# Side-chain swaps in an antibody against a C_GCAxxG_C_C family protein

The binder covers a short helix, the loop that follows it and a nearby glycine-rich loop, a surface where positive charges sit beside exposed leucines. The target is a C_GCAxxG_C_C family protein from Planctomycetota, possibly a single domain of it, and the binder is an antibody Fv.

Target sequence: MKSKEAVSYYRGKENFNCAQAILKAYQEDFNITDQQILEYKKFGGGKAEGGVCGALFAAKKLIHNEDISNHVEQHFSKAAGAITCREVLSLKQLSCHKCVENIAESLDEYLKGKK

Starting binder: VH: QVQLQQSGADLVRPGASVKLSCTASGFTVTSALIHWVKQRPEQGLEWIGRIHKSLGILKYAPKFQDKATLTADTSSNTAYLQLSSLTSEDTAVYYCGRRGDYESWGQGTTLTVSS VL: DIVMTQSQKLMSTSVGDRVSITCKASQIVENLLAWYQQKPGQSPKPLIYLADHRETGVPDRFTGSGSGTDFTLTINNVQSDDLADYFCLQGYDEVDTFGAGTKLELK

Here is the predicted structure of the unmutated complex.
């Protein structure tokens, strides 16, 4: 359910990038402020550290368990073929919307495991 | 360090086929996304297609679907562009390029199709 | 196929000037737009990827901007070494397409 919500925020009414879409969809779950969502505008379009996909970057910032964070990255990399925006978009294995969906599904599983 | 070395100039007759080579050093060619580009004399650039052998990616521009065949060979670390049923329209410089986390181009191969 | 239009085929400039080269896509390509420089007898040299990311080793006087359909390559403080052909490329759909190019020359 939240994965479809996250996808709807990507380039929706507020014109959110991949990172902002993830933060918005999980805002209540991680106590994310509107200011933090605004600040993540700068991480879209391959501008996150190391050029990492914005959705993946956001998820790794929200997940504080290193083993789980690495699993999310590996799961994303298997589907997308890489982890940077430049590579992912060149390979065309996943669209931007599908990248957001993939990451959101991993966050849903993470949140279920915390219970 | 990272280089793409293309085969030398070639002169062929109409109706023949030719196989142009693009040898990589500093990376494994079958684990990279390789693009091919055509440039006719005093004209612009035309994208031919792309190959990523390990991921099973192979795509051609419609204009080249029945003209070009892209392959790559791990043992020689070489990507190939084969052109069939050559005509004077195939006289051009052909470039290979690596795309991914960085971009590198070969020096080009001049193909002349003449009787 | 997505058509990339570089409306200015030839631009005349002087050393030290600021030049803007435009590229327009026939449909939205988001930020999947690259710029290349090509000098006579040479292969294309990558300048900009993802619309506004400078390739390693490209001087900061080269700036890419735009998203969606309208894109610009700006060259500040033009040097004689910048005189070349400039091509945009979209990588948004399954078939990549180049613009026809813009030649930059001295007045």
């Amino acid at each position: 359910m939240k994965s479809k919500e996250a996808v709807s925020y990507y380039r929706g009414k507020e014109n959110f990038n991949c990172a902002q879409a993830i933060l918005k969809a999980y805002q209540e779950d991680f106590n994310i402020t509107d200011q933090q969502i605004l600040e993540y505008k700068k991480f879209g379009g391959g501008k996150a550290e190391g050029g990492v996909c914005g959705a993946l970057f956001a998820a790794k910032k929200l997940i504080h368990n290193e083993d789980i964070s690495n699993h999310v990255e590996q799961h994303f990399s298997k589907a997308a073929g890489a982890i940077t925006c430049r590579e992912v978009l060149s390979l065309k294995q996943l669209s931007c919307h599908k990248c957001v969906e993939n990451i959101a599904e991993s966050l849903d599983e993470y949140l279920k495991g915390k219970k | 360090q990272v280089q793409l070395q293309q085969s030398g100039a070639d002169l062929v007759r109409p109706g023949a086929s030719v196989k142009l080579s693009c040898t990589a050093s500093g990376f494994t060619v079958t684990s990279a996304l390789i693009h091919w580009v055509k440039q006719r004399p005093e004209q612009g650039l035309e994208w031919i297609g792309r190959i990523h052998k390990s991921l099973g990616i192979l795509k051609y521009a419609p204009k080249f679907q029945d003209k070009a065949t892209l392959t790559a060979d791990t043992s020689s670390n070489t990507a190939y562009l084969q052109l069939s049923s050559l005509t004077s329209e195939d006289t051009a410089v052909y470039y290979c390029g690596r795309r991914g986390d960085y971009e590198s181009w070969g020096q080009g191969t001049t193909l002349t199709v003449s009787s | 196929d997505i058509v990339m239009t570089q409306s200015q085929k030839l631009m005349s400039t002087s050393v030290g000037d600021r030049v803007s080269i435009t590229c327009k896509a026939s449909q939205i390509v988001e930020n999947l737009l690259a710029w290349y420089q090509q000098k006579p007898g040479q292969s294309p040299k990558p300048l900009i990827y993802l619309a506004d990311h400078r390739e390693t080793g490209v001087p900061d006087r080269f700036t890419g901007s735009g998203s969606g359909t309208d894109f610009t390559l700006t060259i500040n403080n033009v040097q004689s070494d910048d005189l070349a052909d400039y091509f945009c490329l979209q990588g948004y759909d399954e078939v990549d397409t180049f613009g026809a190019g813009t030649k930059l020359e001295l007045k």

All structures and binding verdicts here come from computation, not measurement. H: and L: mark the binder's heavy and light chains, each numbered sequentially, and target residues have no prefix. Each mutant is made from, and compared with, the best design so far, called the template.

## L:E94D

What does L:E94D do to affinity for the target?

Prediction: It leaves affinity about the same. In CDR-L3, glutamate and the shorter aspartate both just graze Lys92. The charge is kept and the contact is marginal, so length probably matters little. The template stays.

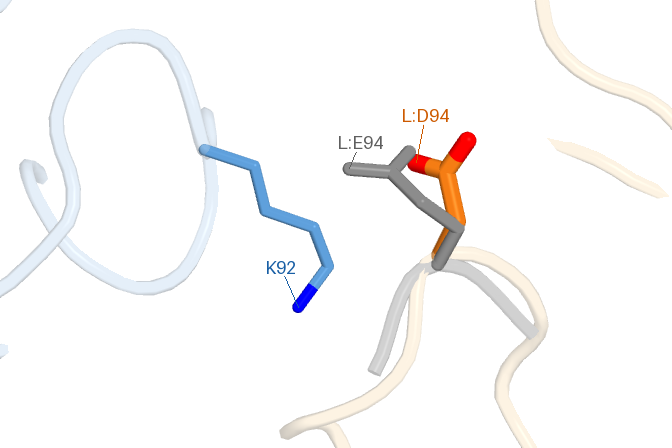
L:E94D beside Lys92, with the old side chain gray, the new one orange and target residues blue. In every panel, a dashed line is a polar contact in that particular model; the discussion ignores those that don't recur across predictions.

## H:I57M

Does H:I57M favour or disfavour binding?

Prediction: It disfavours binding. Methionine rests against Leu91 and Gln93, as the CDR-H2 isoleucine does. Elsewhere, L:Asp96 gains a salt bridge with Lys92, while H:Asp101 stops nestling against Glu87. The stiffer, branched isoleucine may fit this patch better, and it is kept.

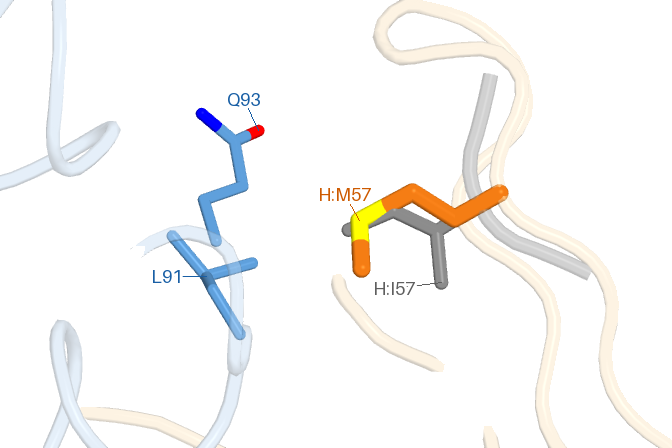
H:I57M with Leu91 and Gln93.

## L:G91S

Is binding worse or better with L:G91S?

Prediction: Neither; it is essentially unchanged. Serine preserves the backbone hydrogen bond between this CDR-L3 position and Lys92, suggesting room for a small side chain. H:Arg50 is no longer close to the like charge of Lys92, but no benefit shows. Glycine stays.

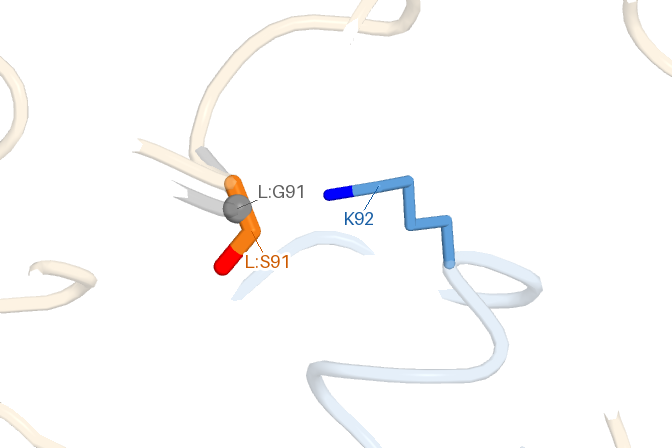
L:G91S near Lys92.

## H:R99I

Does H:R99I strengthen binding?

Prediction: Yes, it does. The CDR-H3 arginine has no steady target contact, whereas isoleucine brushes Ser90. H:Gly100 loses its backbone hydrogen bond with Arg86, and H:Asp101 moves off the similarly charged Glu87. Easing that repulsion may help, as may shedding a positive charge near a basic surface. This mutant becomes the template.

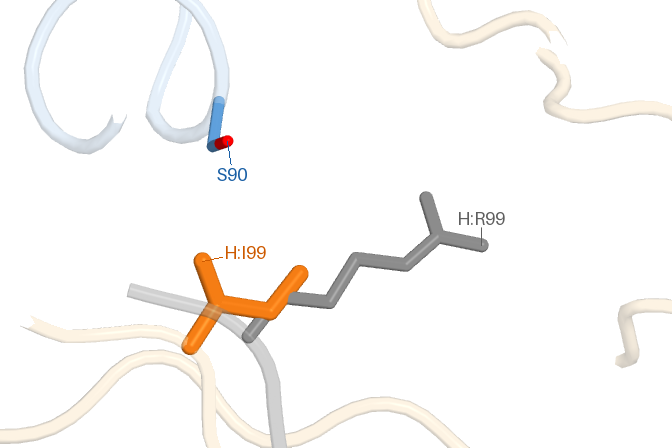
H:R99I next to Ser90.

## L:Y92D

Is L:Y92D an improvement or a regression in binding?

Prediction: An improvement. Tyrosine and aspartate alike make only glancing contact with Lys92 from CDR-L3, but L:Asn31 now settles against Leu89. That added contact may contribute, along with longer-range attraction between aspartate and lysine, although no salt bridge forms between them. The swap is carried forward.

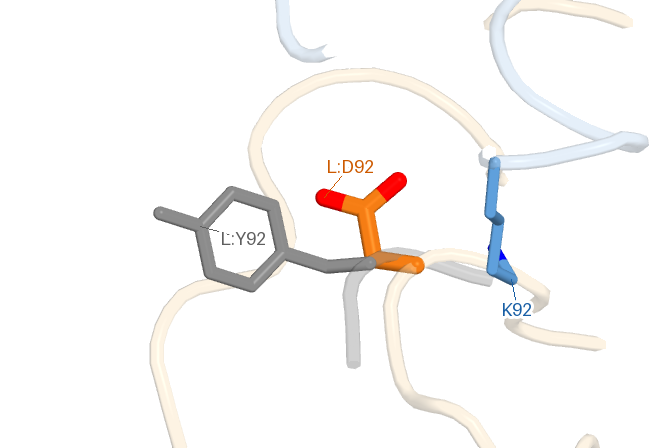
L:Y92D beside Lys92.

## L:G91F

Would you expect L:G91F to help the binder engage the target?

Prediction: No, it should hinder engagement. The backbone hydrogen bond with Lys92 survives, but L:Asn31 loses its contact with Leu89. Since serine is tolerated here, the likely problem is a bulky ring nudging the neighbouring loop out of place. The template keeps glycine.

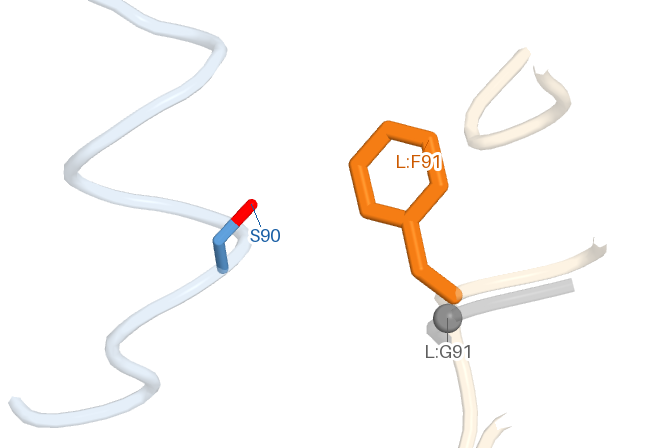
L:G91F near Ser90.

## H:Y102W

What happens to affinity with H:Y102W?

Prediction: Very little. Like the CDR-H3 tyrosine, tryptophan only skims Arg86, so the larger ring appears to find nothing more to hold. H:Gly100 regains its backbone hydrogen bond with Arg86 without a clear benefit. Tyrosine stays.

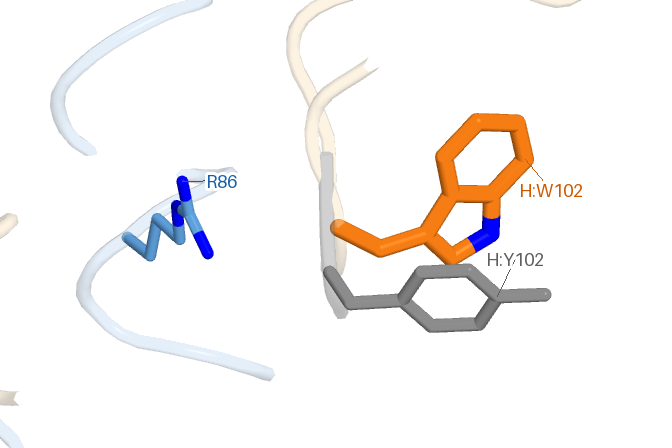
H:Y102W beside Arg86.

## L:H53N

Is binding favoured or disfavoured by L:H53N?

Prediction: It is favoured. The CDR-L2 histidine hydrogen-bonds to the backbone of Gly45 and Gly46 and lies against Lys47. Asparagine gives up the Gly46 bond, keeps the other contacts and adds a hydrogen bond to Lys47. L:Asp52 also gains a backbone hydrogen bond with Lys47, and L:Leu50 reaches Cys85.

The compact amide, both a donor and an acceptor, seems to seat CDR-L2 more snugly against the glycine-rich loop. This mutant is the new template.

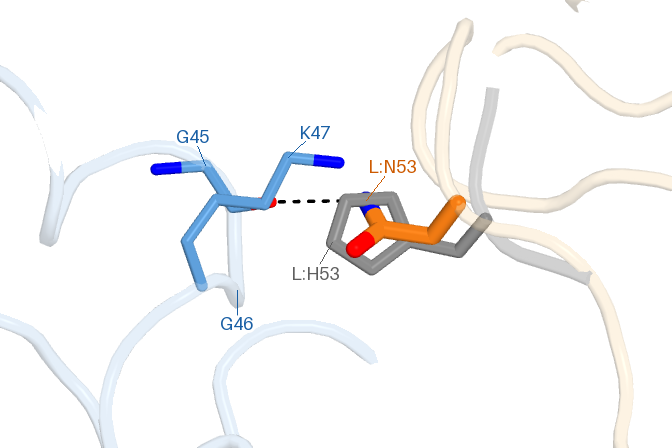
L:H53N with Gly45, Gly46 and Lys47.

## L:Y49L

Does binding get worse or better with L:Y49L?

Prediction: Much worse. Leucine still leans on Arg86, as the framework tyrosine does, but L:Leu50 loses both Cys85 and Arg86, and L:Asp52 loses its backbone hydrogen bond with Lys47. New contacts, from H:Ile99 to Arg86 and from L:Asn53 to the Gly46 backbone, do not compensate.

An aromatic face suits arginine's flat, charged end, and this one may also brace CDR-L2. The swap is dropped.

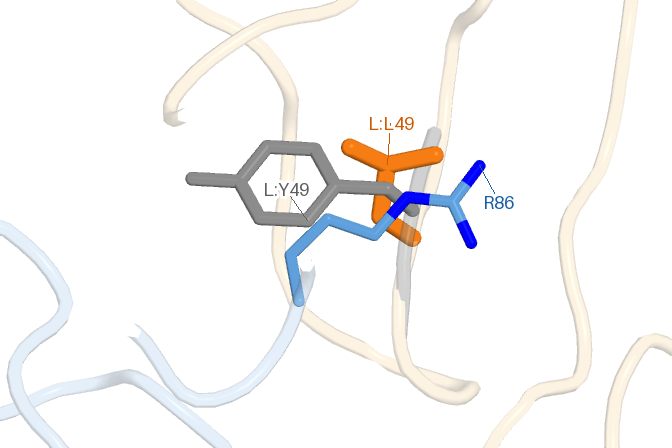
L:Y49L against Arg86.

## H:D101N

Does H:D101N make binding stronger?

Prediction: No, it stays about the same. In the template, this CDR-H3 aspartate has a backbone hydrogen bond with Arg86, while asparagine only brushes Arg86 and Glu87. Neither that bond nor the negative charge appears essential. The template is unchanged.

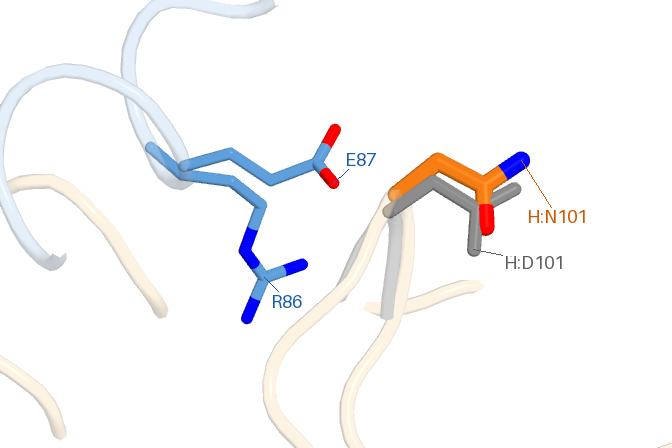
H:D101N near Arg86 and Glu87.

## H:L33Y

Does H:L33Y improve on the template's binding, or set it back?

Prediction: It is a large setback. The CDR-H1 leucine sits against Ser90 and Leu91. Tyrosine keeps only Leu91, adding a hydrogen bond to its backbone, while H:His52, H:Leu55 and H:Ile57 all lose contact with that residue.

The larger ring probably pries open the cluster around Leu91. Hydrogen bonds gained from H:Gly100 to Arg86, and from H:Asp101 to Thr84 and Glu87, do not make up the loss. Leucine stays.

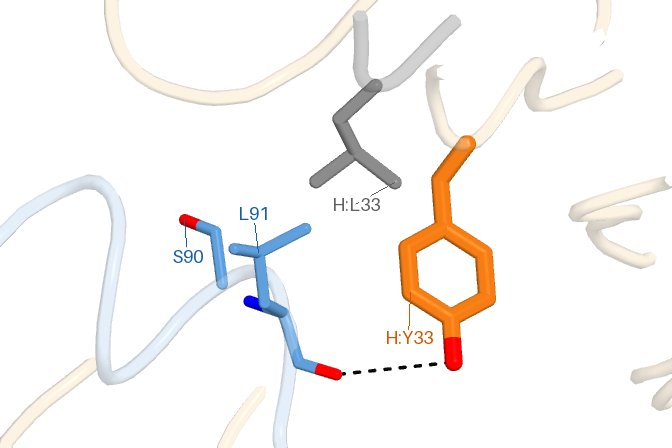
H:L33Y with Ser90 and Leu91.

## H:D101Y

Should H:D101Y help the binder engage the target?

Prediction: No, engagement seems unaffected. Tyrosine retains the backbone hydrogen bond with Arg86 and also lies against the target's Gly50. With aspartate, asparagine and tyrosine on a par, this side chain appears to contribute little. The swap is not kept.

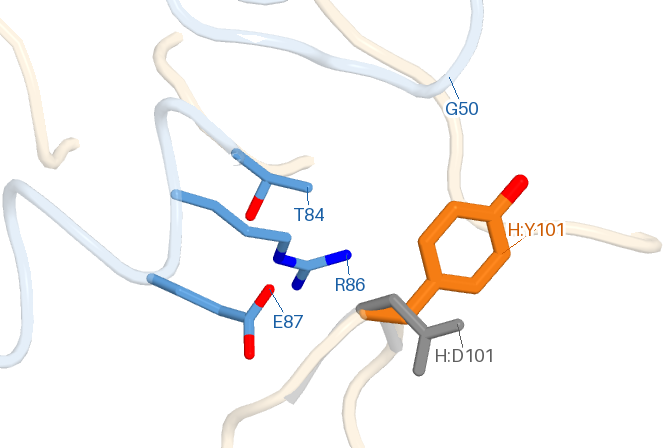
H:D101Y with the target's Gly50, Thr84, Arg86 and Glu87.

## H:Y102E

How does H:Y102E affect affinity?

Prediction: It leaves affinity roughly where it is. Glutamate could in principle pair with Arg86, but it merely grazes that residue, as tyrosine does. An opposite charge apparently needs better placement to be useful. The template stands.

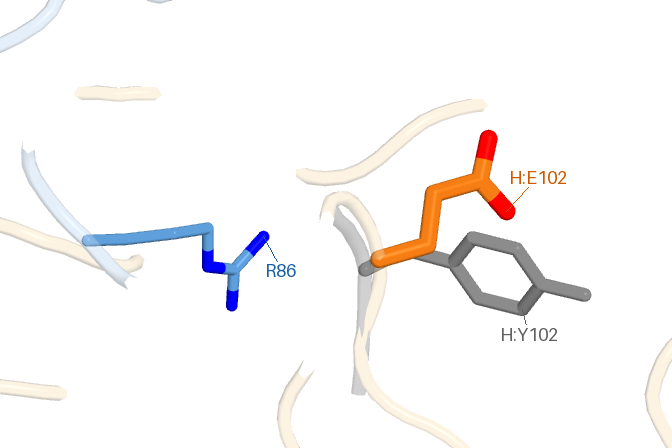
H:Y102E beside Arg86.

## H:Y102H

Does H:Y102H work for or against binding?

Prediction: Neither. Histidine replaces tyrosine's faint contact with Arg86 with an equally faint one. Together with tryptophan and glutamate, this suggests a peripheral position that is indifferent to size and charge. Tyrosine is retained.

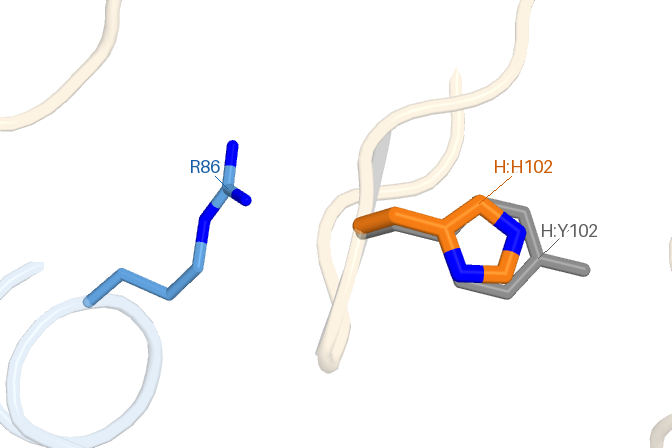
H:Y102H beside Arg86.

## L:Y49R

Is binding better or worse with L:Y49R?

Prediction: Worse. Arginine takes tyrosine's place against Arg86, bringing like charges together. The salt bridge from H:Glu103 to Arg86 disappears, as do the contact of L:Leu50 with Cys85 and the backbone hydrogen bond of L:Asp52 with Lys47.

Repulsion may contribute, but neutral leucine fares worse still, so the missing tyrosine ring is the likelier common cause. The template is kept.

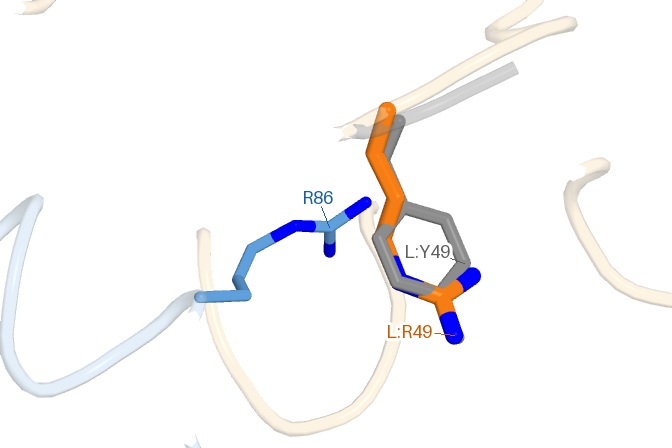
L:Y49R against Arg86.

## The final design

The best design overall carries H:R99I + L:Y92D + L:H53N. It is predicted to bind far better than the starting antibody, and its interface is modelled with confidence.

Final binder: VH: QVQLQQSGADLVRPGASVKLSCTASGFTVTSALIHWVKQRPEQGLEWIGRIHKSLGILKYAPKFQDKATLTADTSSNTAYLQLSSLTSEDTAVYYCGRIGDYESWGQGTTLTVSS VL: DIVMTQSQKLMSTSVGDRVSITCKASQIVENLLAWYQQKPGQSPKPLIYLADNRETGVPDRFTGSGSGTDFTLTINNVQSDDLADYFCLQGDDEVDTFGAGTKLELK

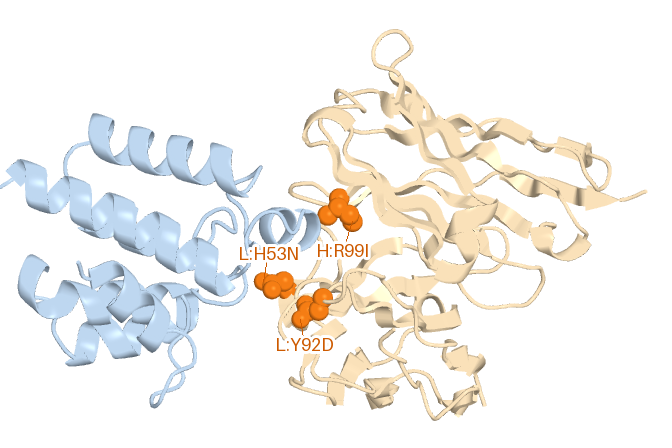
The whole final complex, with the target pale blue, the binder pale orange and the side chains that differ from the start as orange spheres.

## What does this target want from a binder?

The predictions favour a close, largely hydrophobic fit around Leu91, supplied by H:Leu33, H:His52, H:Leu55 and H:Ile57, with L:Asn31 and L:Leu32 covering Leu89. At Arg86 they favour the aromatic L:Tyr49, in the company of L:Leu50 and the salt bridges from H:Glu103 and L:Glu55. The glycine-rich loop suits a compact hydrogen-bonding amide at L:53, beside the acidic L:Asp52 that pairs with Lys47.

Near Lys92, the predictions prefer aspartate to tyrosine at L:92 and a small residue at L:91, while near Ser90 they prefer isoleucine to arginine at H:99. H:101 and H:102 accept varied side chains without gain, and either acid serves at L:94.

The swaps to avoid, on these predictions, are bulky rings at H:33 or L:91, methionine at H:57, and leucine or arginine in place of L:Tyr49. A new hydrogen bond is not expected to pay off if it breaks up the packing around Leu91 or Arg86.